Designing a minibinder against ribosome-binding factor A

The target is ribosome-binding factor A from Chloroflexota: MSRRQKRINHAIRREISDLLFRQVNDPRIKGFISVTEVDVSPDLTQARVSISVMGSEEEKAGIFEGLAAASGFLRRELGVRLRLRYTPKLIFERDDNIERGERLLHLMEQISDE

The starting binder: MLISGLSSKQLKKYVKALKEEFEKSDPREKRFILDVQKQIVYREIKQKGDKFKKEYRKLDKLNNKYQDGEDDYSDKLLKLIIKVMEKMVKDNQ

Predicted starting complex, target first:
């Protein structure tokens, strides 16, 4: 992976994380959300954005529905923030391999009920 | 449930588990753990008005460094999150 790809991956992850937590107005985005990885294509035309979500399957579906609905907004804002001549198309993917994070949240709930 | 509603004993139990899971985690899952714990703390700070404004500012500054430098700041960010949790529990006693 080139230095340019690494810098762009980092920049996309930072800016999408900020947009998701602070600026996305879609009410379907809720629960706990993390951008766990970004993988921009070598030609910089696409970026695969791995999203982990804590919640029920219904809550996860709602979050990804909201991401799909907001994808144009997110891509436009990303282009403005990074000042890119061509902004990569964002492809959101579920990252369900978050077993430790889920265990911690369940433990907090159990402890709270004691 | 709110972090501030935990007893000191309950918080110690949670913090022990948090540290253990974080240490075993790869960078991707560490990022997820930090994001979730940060969101939990931010939401509770927001509910408490200006009471934890200084803690919010410290967290935000360190989170920005974490976002820029990732692995170099992950342990520091976790420690600060835990310290804020401890302060919230102590303040509620």
């Amino acid at each position: 992976m080139s230095r340019r790809q690494k810098r762009i991956n980092h920049a996309i992850r930072r800016e999408i994380s900020d947009l998701l937590f602070r600026q996305v107005n879609d009410p379907r985005i809720k629960g706990f959300i993390s951008v766990t990885e970004v993988d921009v294509s070598p030609d910089l035309t696409q970026a695969r954005v791995s999203i982990s979500v804590m919640g029920s399957e219904e809550e996860k579906a709602g979050i990804f529905e909201g991401l799909a609905a907001a994808s144009g907004f997110l891509r436009r804002e990303l282009g403005v923030r990074l000042r890119l001549r061509y902004t990569p198309k964002l492809i959101f993917e579920r990252d369900d391999n978050i077993e430790r994070g889920e265990r911690l949240l369940h433990l907090m709930e159990q402890i709270s009920d004691e | 449930m709110l972090i501030s509603g935990l007893s000191s004993k309950q918080l110690k139990k949670y913090v022990k588990a948090l540290k253990e899971e974080f240490e075993k985690s790869d960078p991707r899952e560490k990022r997820f753990i930090l994001d979730v714990q940060k969101q939990i703390v931010y939401r509770e700070i927001k509910q408490k008005g200006d009471k934890f404004k200084k803690e919010y500012r410290k967290l935000d500054k360190l989170n920005n460094k974490y976002q820029d430098g990732e692995d170099d700041y992950s342990d520091k960010l976790l420690k600060l999150i835990i310290k804020v949790m401890e302060k919230m529990v102590k303040d509620n006693q």

All structures and binding effects described here are predicted by computation, and none has been measured.

1. Does L6F/D68I bring about stronger binding than the starting design? Yes, predicted binding is stronger, and this design becomes the incumbent. Binder loop residue Leu6 rests against target Ser112, whereas Phe6 also reaches Met108 and Ile111. In another loop, Ile68 gives up Asp68's salt bridge to target Arg14. The added hydrophobic packing may outweigh that loss, though neither mutation is tested alone.

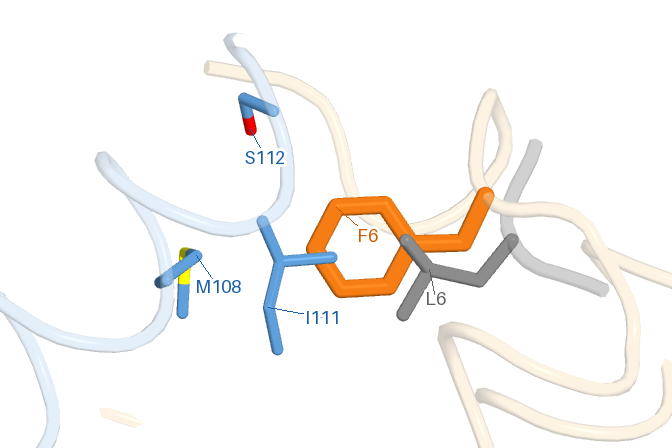
L6F, with the old side chain in gray, the new one in orange, and target Met108, Ile111 and Ser112 in blue. In every panel, a dashed line is a polar contact in that particular model; a bond that most other predictions lack is treated as absent in the text.

2. How does D35L/N63Y change affinity? It is predicted to lower it sharply, so the incumbent stays. Asp35, in the binder's second helix, hydrogen-bonds to Ser34 on a target strand. Leucine keeps the contact but cannot form that bond, a plausible cause of the drop. Position 63, in the third helix, has no lasting target contact before or after.

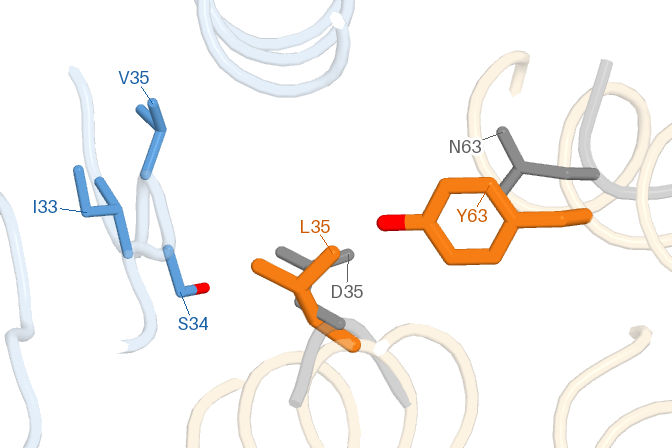
D35L/N63Y with target Ile33, Ser34 and Val35.

3. Will the target be bound less tightly after K13R/S25A/L34F? No, more tightly in the prediction, and all three mutations carry forward. In the binder's first helix, Arg13 preserves lysine's packing against target Ile111 and salt bridge to Glu114. Binder position 25 still only grazes target Arg100, and 34 has no steady partner. Elsewhere, binder Gln10 gains a hydrogen bond to target Glu114, and Asp35 a salt bridge to target Arg13. These may help, but no single mutation can be credited.

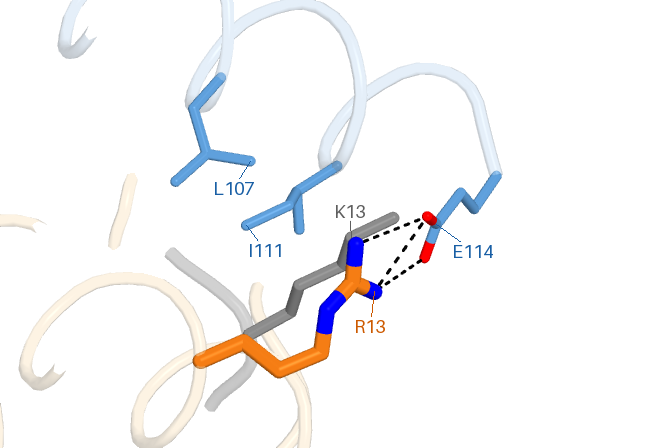
K13R with target Leu107, Ile111 and Glu114.

4. Does Q37F/Q67S make the binder hold the target better? Yes, computed binding goes up, giving a new incumbent. Phe37, in the second helix, loses glutamine's faint contact with target Met108, while loop residue Ser67 only brushes target His10, where glutamine packed. These local changes do not explain the gain, although binder Arg28 adds a salt bridge to target Glu37 elsewhere.

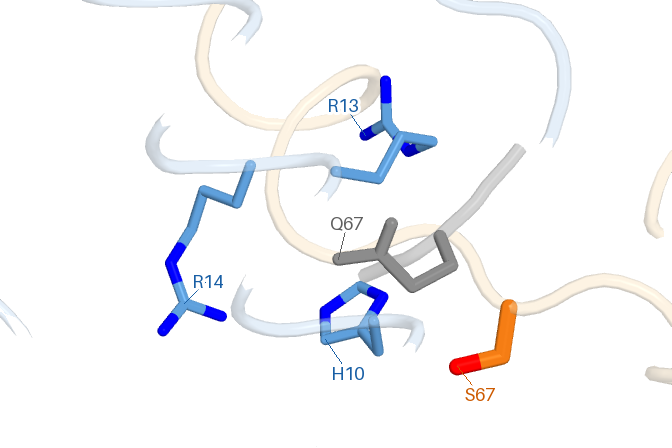
Q67S with target His10, Arg13 and Arg14.

5. Is M1P/N64Y an upgrade? No, it is a predicted downgrade and is set aside. At the binder's tip, proline loses methionine's packing against target Met108, Glu109 and Ser112. In the third helix, Tyr64 hydrogen-bonds to target Arg14 and Glu15, but the backbone bonds from binder positions 63 and 64 to target Arg13 and His10 disappear. Either loss could outweigh the new bonds.

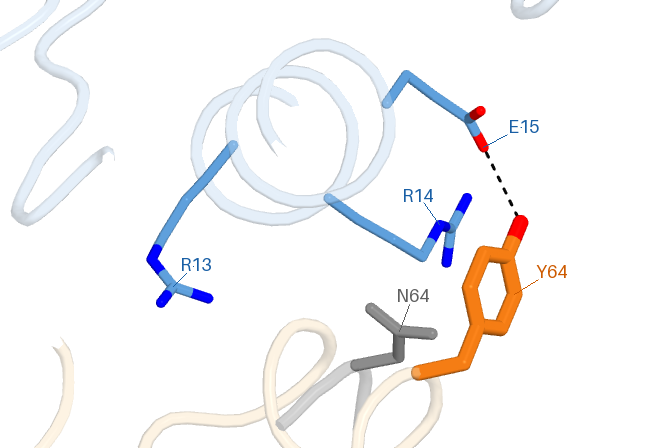
N64Y with target Arg13, Arg14 and Glu15.

6. Is Y14R/L18F/R28E predicted to strengthen or weaken binding? To weaken it greatly, so the incumbent stands. In the first helix, Arg14 abandons tyrosine's hydrophobic contacts with target Leu104, Leu107 and Met108, although binder Phe18 now covers them. In the second helix, Glu28 puts a negative charge beside target Glu37 and Asp95, where arginine formed salt bridges. The binder also shifts position. Charge repulsion and the missing tyrosine are both reasonable suspects.

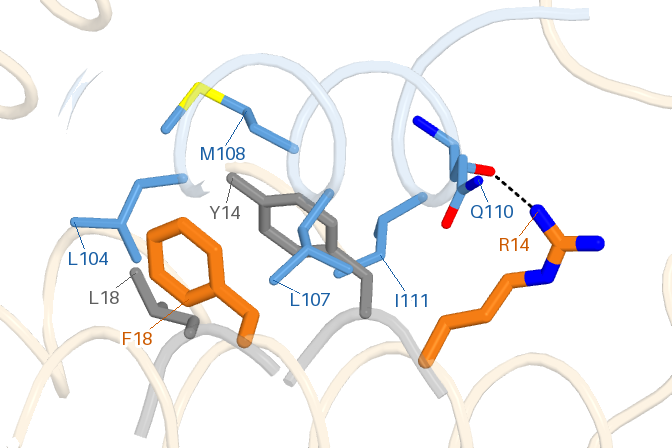
Y14R/L18F with target Leu104, Leu107, Met108, Gln110 and Ile111.

7. Does D50K/N63Y/N64Y give stronger binding than the incumbent? No, modelled binding weakens, and the mutations are dropped. Binder loop position 50 makes no steady contact either way. Tyr63 only skims the target, and Tyr64 keeps the packing against target Arg14, but their backbone hydrogen bonds to target Arg13 and His10 are gone. The bulky rings may keep the third helix from seating as before.

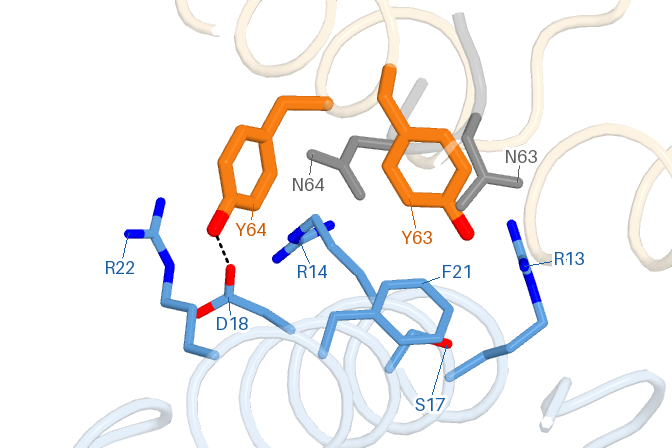
N63Y/N64Y with target Arg13, Arg14, Ser17, Asp18, Phe21 and Arg22.

8. What does D35L/N64Y do to affinity? Predicted affinity falls steeply, and the incumbent remains. Binder Leu35 loses both the hydrogen bond and the packing with target Ser34. Tyr64 leans on target His10 without the former backbone bond. Since the other designs containing N64Y suffer less, losing Asp35 is probably the larger cost.

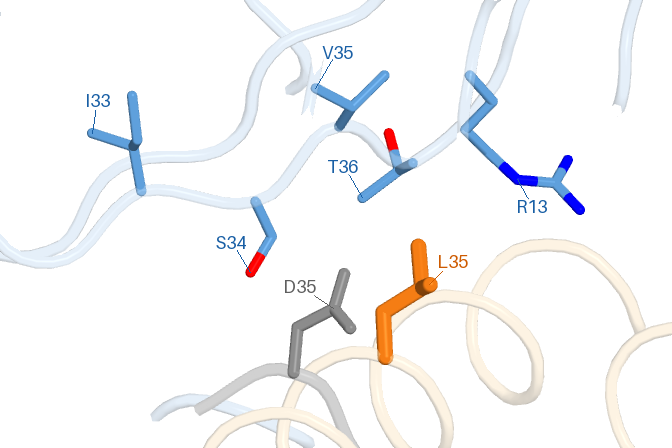
D35L with target Arg13, Ile33, Ser34, Val35 and Thr36.

9. Will the target be held less tightly with D35L/N63Y on the present incumbent? Yes, far less tightly by prediction, so the pair is discarded. Binder Leu35 again touches target Ser34 without hydrogen-bonding, and Tyr63 loses the backbone bond to target Arg13. The mutations adopted since design 2 do not make this pair tolerable.

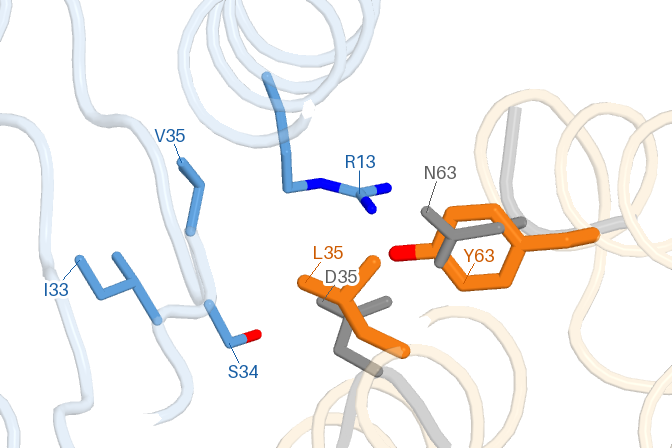
D35L/N63Y with target Arg13, Ile33, Ser34 and Val35.

10. Does F6L/Y42F improve binding? No, computed binding is much worse, and neither mutation is kept. Binder position 6, back to leucine, touches target Ser112 instead of Met108 and Ile111. In the second helix, Phe42 retains tyrosine's packing against target Phe21 and Asn25. This points to the value of the Phe6 ring, though a role for the Tyr42 hydroxyl cannot be excluded.

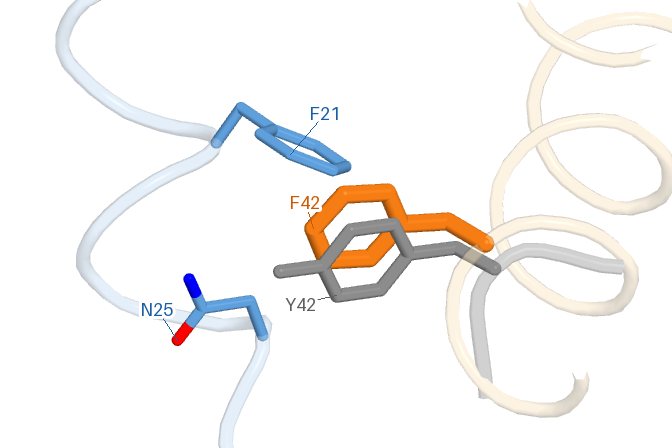
Y42F with target Phe21 and Asn25.

11. Is K24E/I40L an upgrade? No, the prediction is more of a sidegrade, and the incumbent stays. In the first helix, Glu24 scarcely reaches target Arg100 despite their opposite charges, whereas lysine packed against it. In the second helix, Leu40 keeps isoleucine's contacts with target Phe32 and Met108 and adds Leu105. The effects may be small or may cancel.

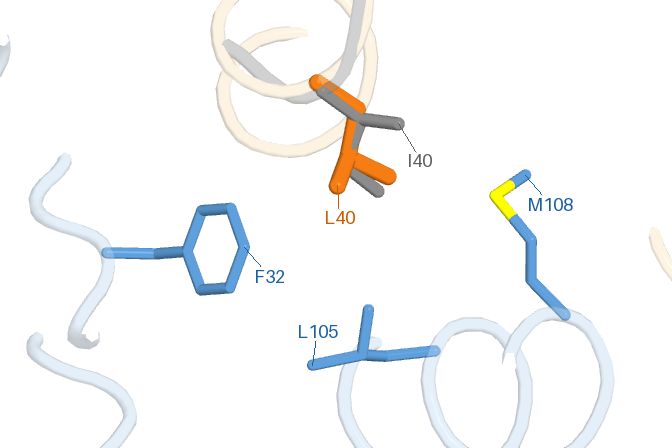
I40L with target Phe32, Leu105 and Met108.

12. Is E29Q/K46D predicted to strengthen or weaken binding? Neither; it stays about the same, and the pair is not adopted. In the second helix, Gln29 keeps the hydrogen bond to target Asn97 and replaces glutamate's salt bridge to Arg100 with a hydrogen bond. A neutral polar group therefore seems sufficient. Binder position 46 has no steady partner in either form.

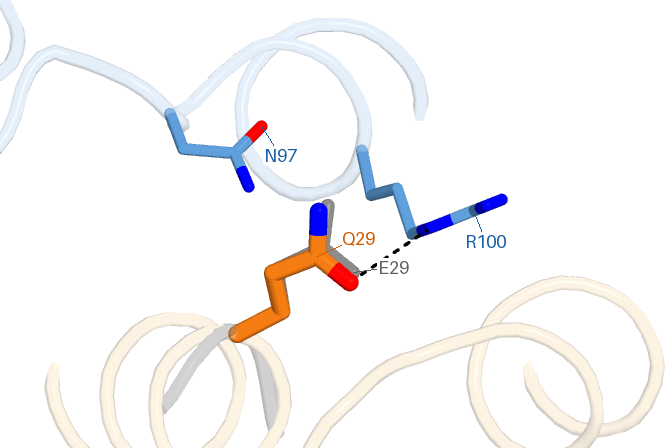
E29Q with target Asn97 and Arg100.

13. Does K24L/I68V bring about stronger binding? No, predicted binding roughly matches the incumbent, which is retained. Binder Leu24 lies against target Arg100 as lysine did, suggesting that this contact depends on the carbon chain more than the charge. Binder Val68, like isoleucine, only grazes target Thr36.

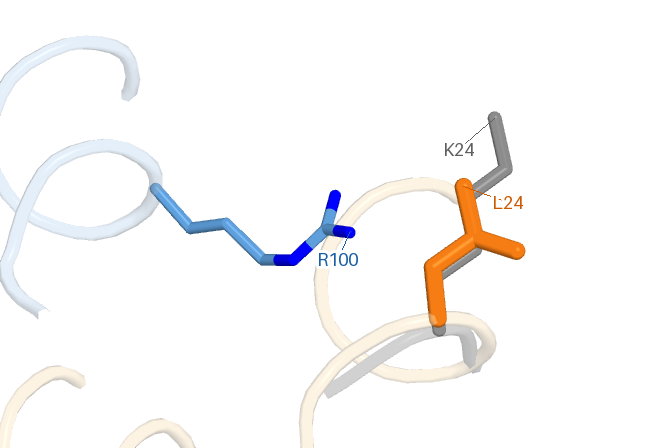
K24L with target Arg100.

14. How does M1H/N64Q change affinity? It is expected to lower it, so the incumbent holds. Binder His1 makes only glancing contact with target Met108, Glu109 and Ser112, where flexible methionine packed. Gln64 still meets target Arg14, but binder positions 63 and 64 lose their backbone hydrogen bonds. As in design 5, either site could be responsible.

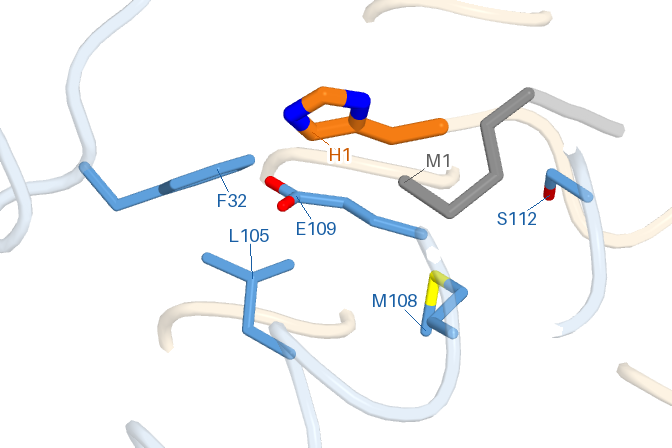
M1H with target Phe32, Leu105, Met108, Glu109 and Ser112.

15. Will the target be bound less tightly after F32I/Q39V? Yes, much less tightly in the model, and both second-helix mutations are rejected. Binder Phe32 spans target Ser34, Ser52, Met54, Ile98 and Gly101, while the smaller isoleucine reaches only Asn97 and Ile98. Val39 cannot reproduce glutamine's hydrogen bond to the backbone of target Ile33. The binder settles differently, suggesting that one or both original residues anchor it.

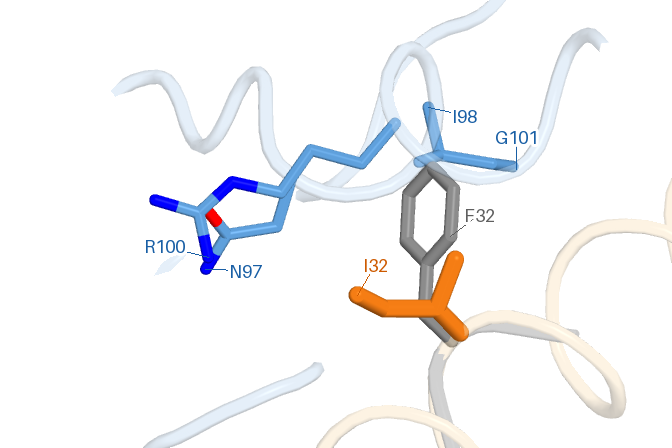
F32I, with the old binder laid onto the new pose, beside target Asn97, Ile98, Arg100 and Gly101.

16. Does D35L/N63Y/G69A make the binder grip better? No, predicted binding is far worse, leaving the incumbent in place. Binder positions 35 and 63 again lose their hydrogen bonds to target Ser34 and Arg13. Loop position 69 has no steady target contact as glycine or alanine, and the extra mutation offers no evident rescue.

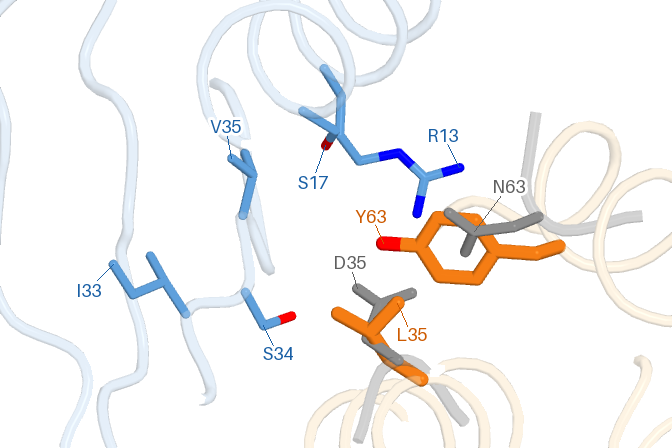
D35L/N63Y with target Arg13, Ser17, Ile33, Ser34 and Val35.

17. Is D26Y/I40Y an upgrade? No, it is a computed downgrade and is not carried forward. Binder loop residue Tyr26 loses aspartate's hydrogen bond to target Asn97. Tyr40 keeps target Phe32 and Met108 and adds Leu105, just as leucine did in design 11. The lost bond may be the cost, though the ring could also fit less comfortably.

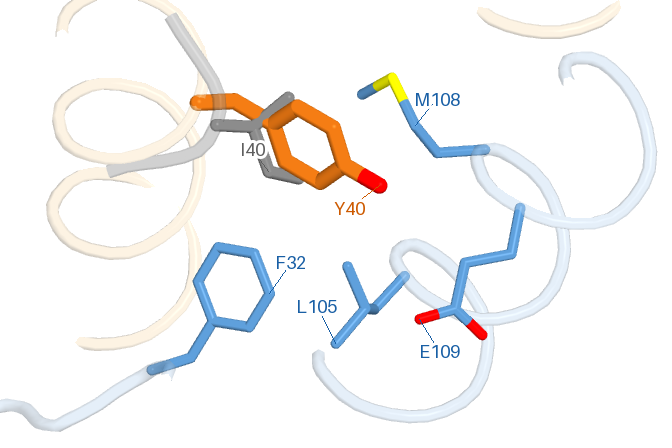
I40Y with target Phe32, Leu105, Met108 and Glu109.

18. Is D35E/I68Y predicted to strengthen or weaken binding? To weaken it severely, so the incumbent stays. Binder Glu35 keeps the negative charge and still touches target Ser34, yet loses the hydrogen bond. Tyr68 gains packing against target His10. Its effect cannot be separated out, but together with the leucine designs, this suggests that position 35 needs aspartate's shorter reach as well as its polarity.

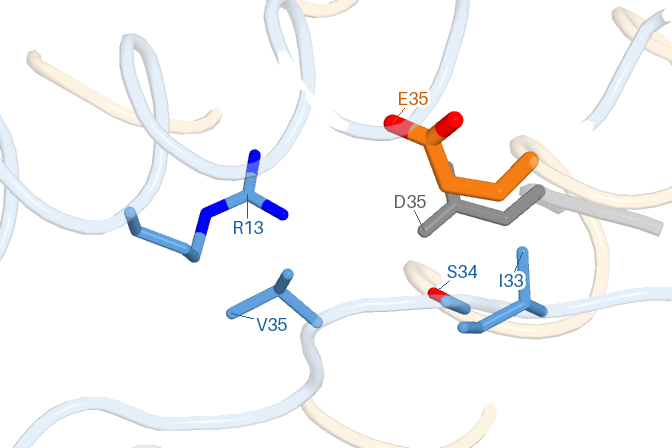
D35E with target Arg13, Ile33, Ser34 and Val35.

The best overall is design 4, which carries L6F/K13R/S25A/L34F/Q37F/Q67S/D68I. It has a confidently modelled interface and is predicted to bind far better than the starting design.

Its sequence: MLISGFSSKQLKRYVKALKEEFEKADPREKRFIFDVFKQIVYREIKQKGDKFKKEYRKLDKLNNKYSIGEDDYSDKLLKLIIKVMEKMVKDNQ

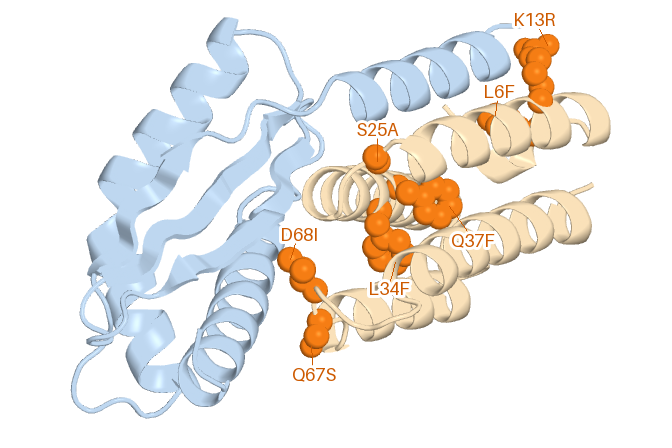
The whole final complex, with the target in pale blue, the binder in pale orange, and side chains that differ from the start as orange spheres.

The predictions favor a binder that covers target Leu104, Leu107, Met108 and Ile111 with large hydrophobic side chains, here Met1, Phe6, Tyr14 and Leu18. Against the target's strands, they favor an aromatic ring at binder position 32, aspartate at 35 to bond with target Ser34, and glutamine at 39 to reach the backbone of target Ile33. Complementary charges surround these contacts: binder Arg28 meets target Glu37 and Asp95, binder Glu21 meets target Arg100 and Arg103, and binder Arg13 meets target Glu114. Small polar residues appear preferable at binder positions 26, 63 and 64, while 24, 29, 40 and 68 tolerate some substitution.

Because the mutations come in groups, these preferences are inferences. The predictions most consistently disfavor replacing binder Asp35, even with glutamate. They also count against designs that remove the rings at binder positions 6, 14 or 32, make 28 acidic, replace Met1, or enlarge 63 and 64.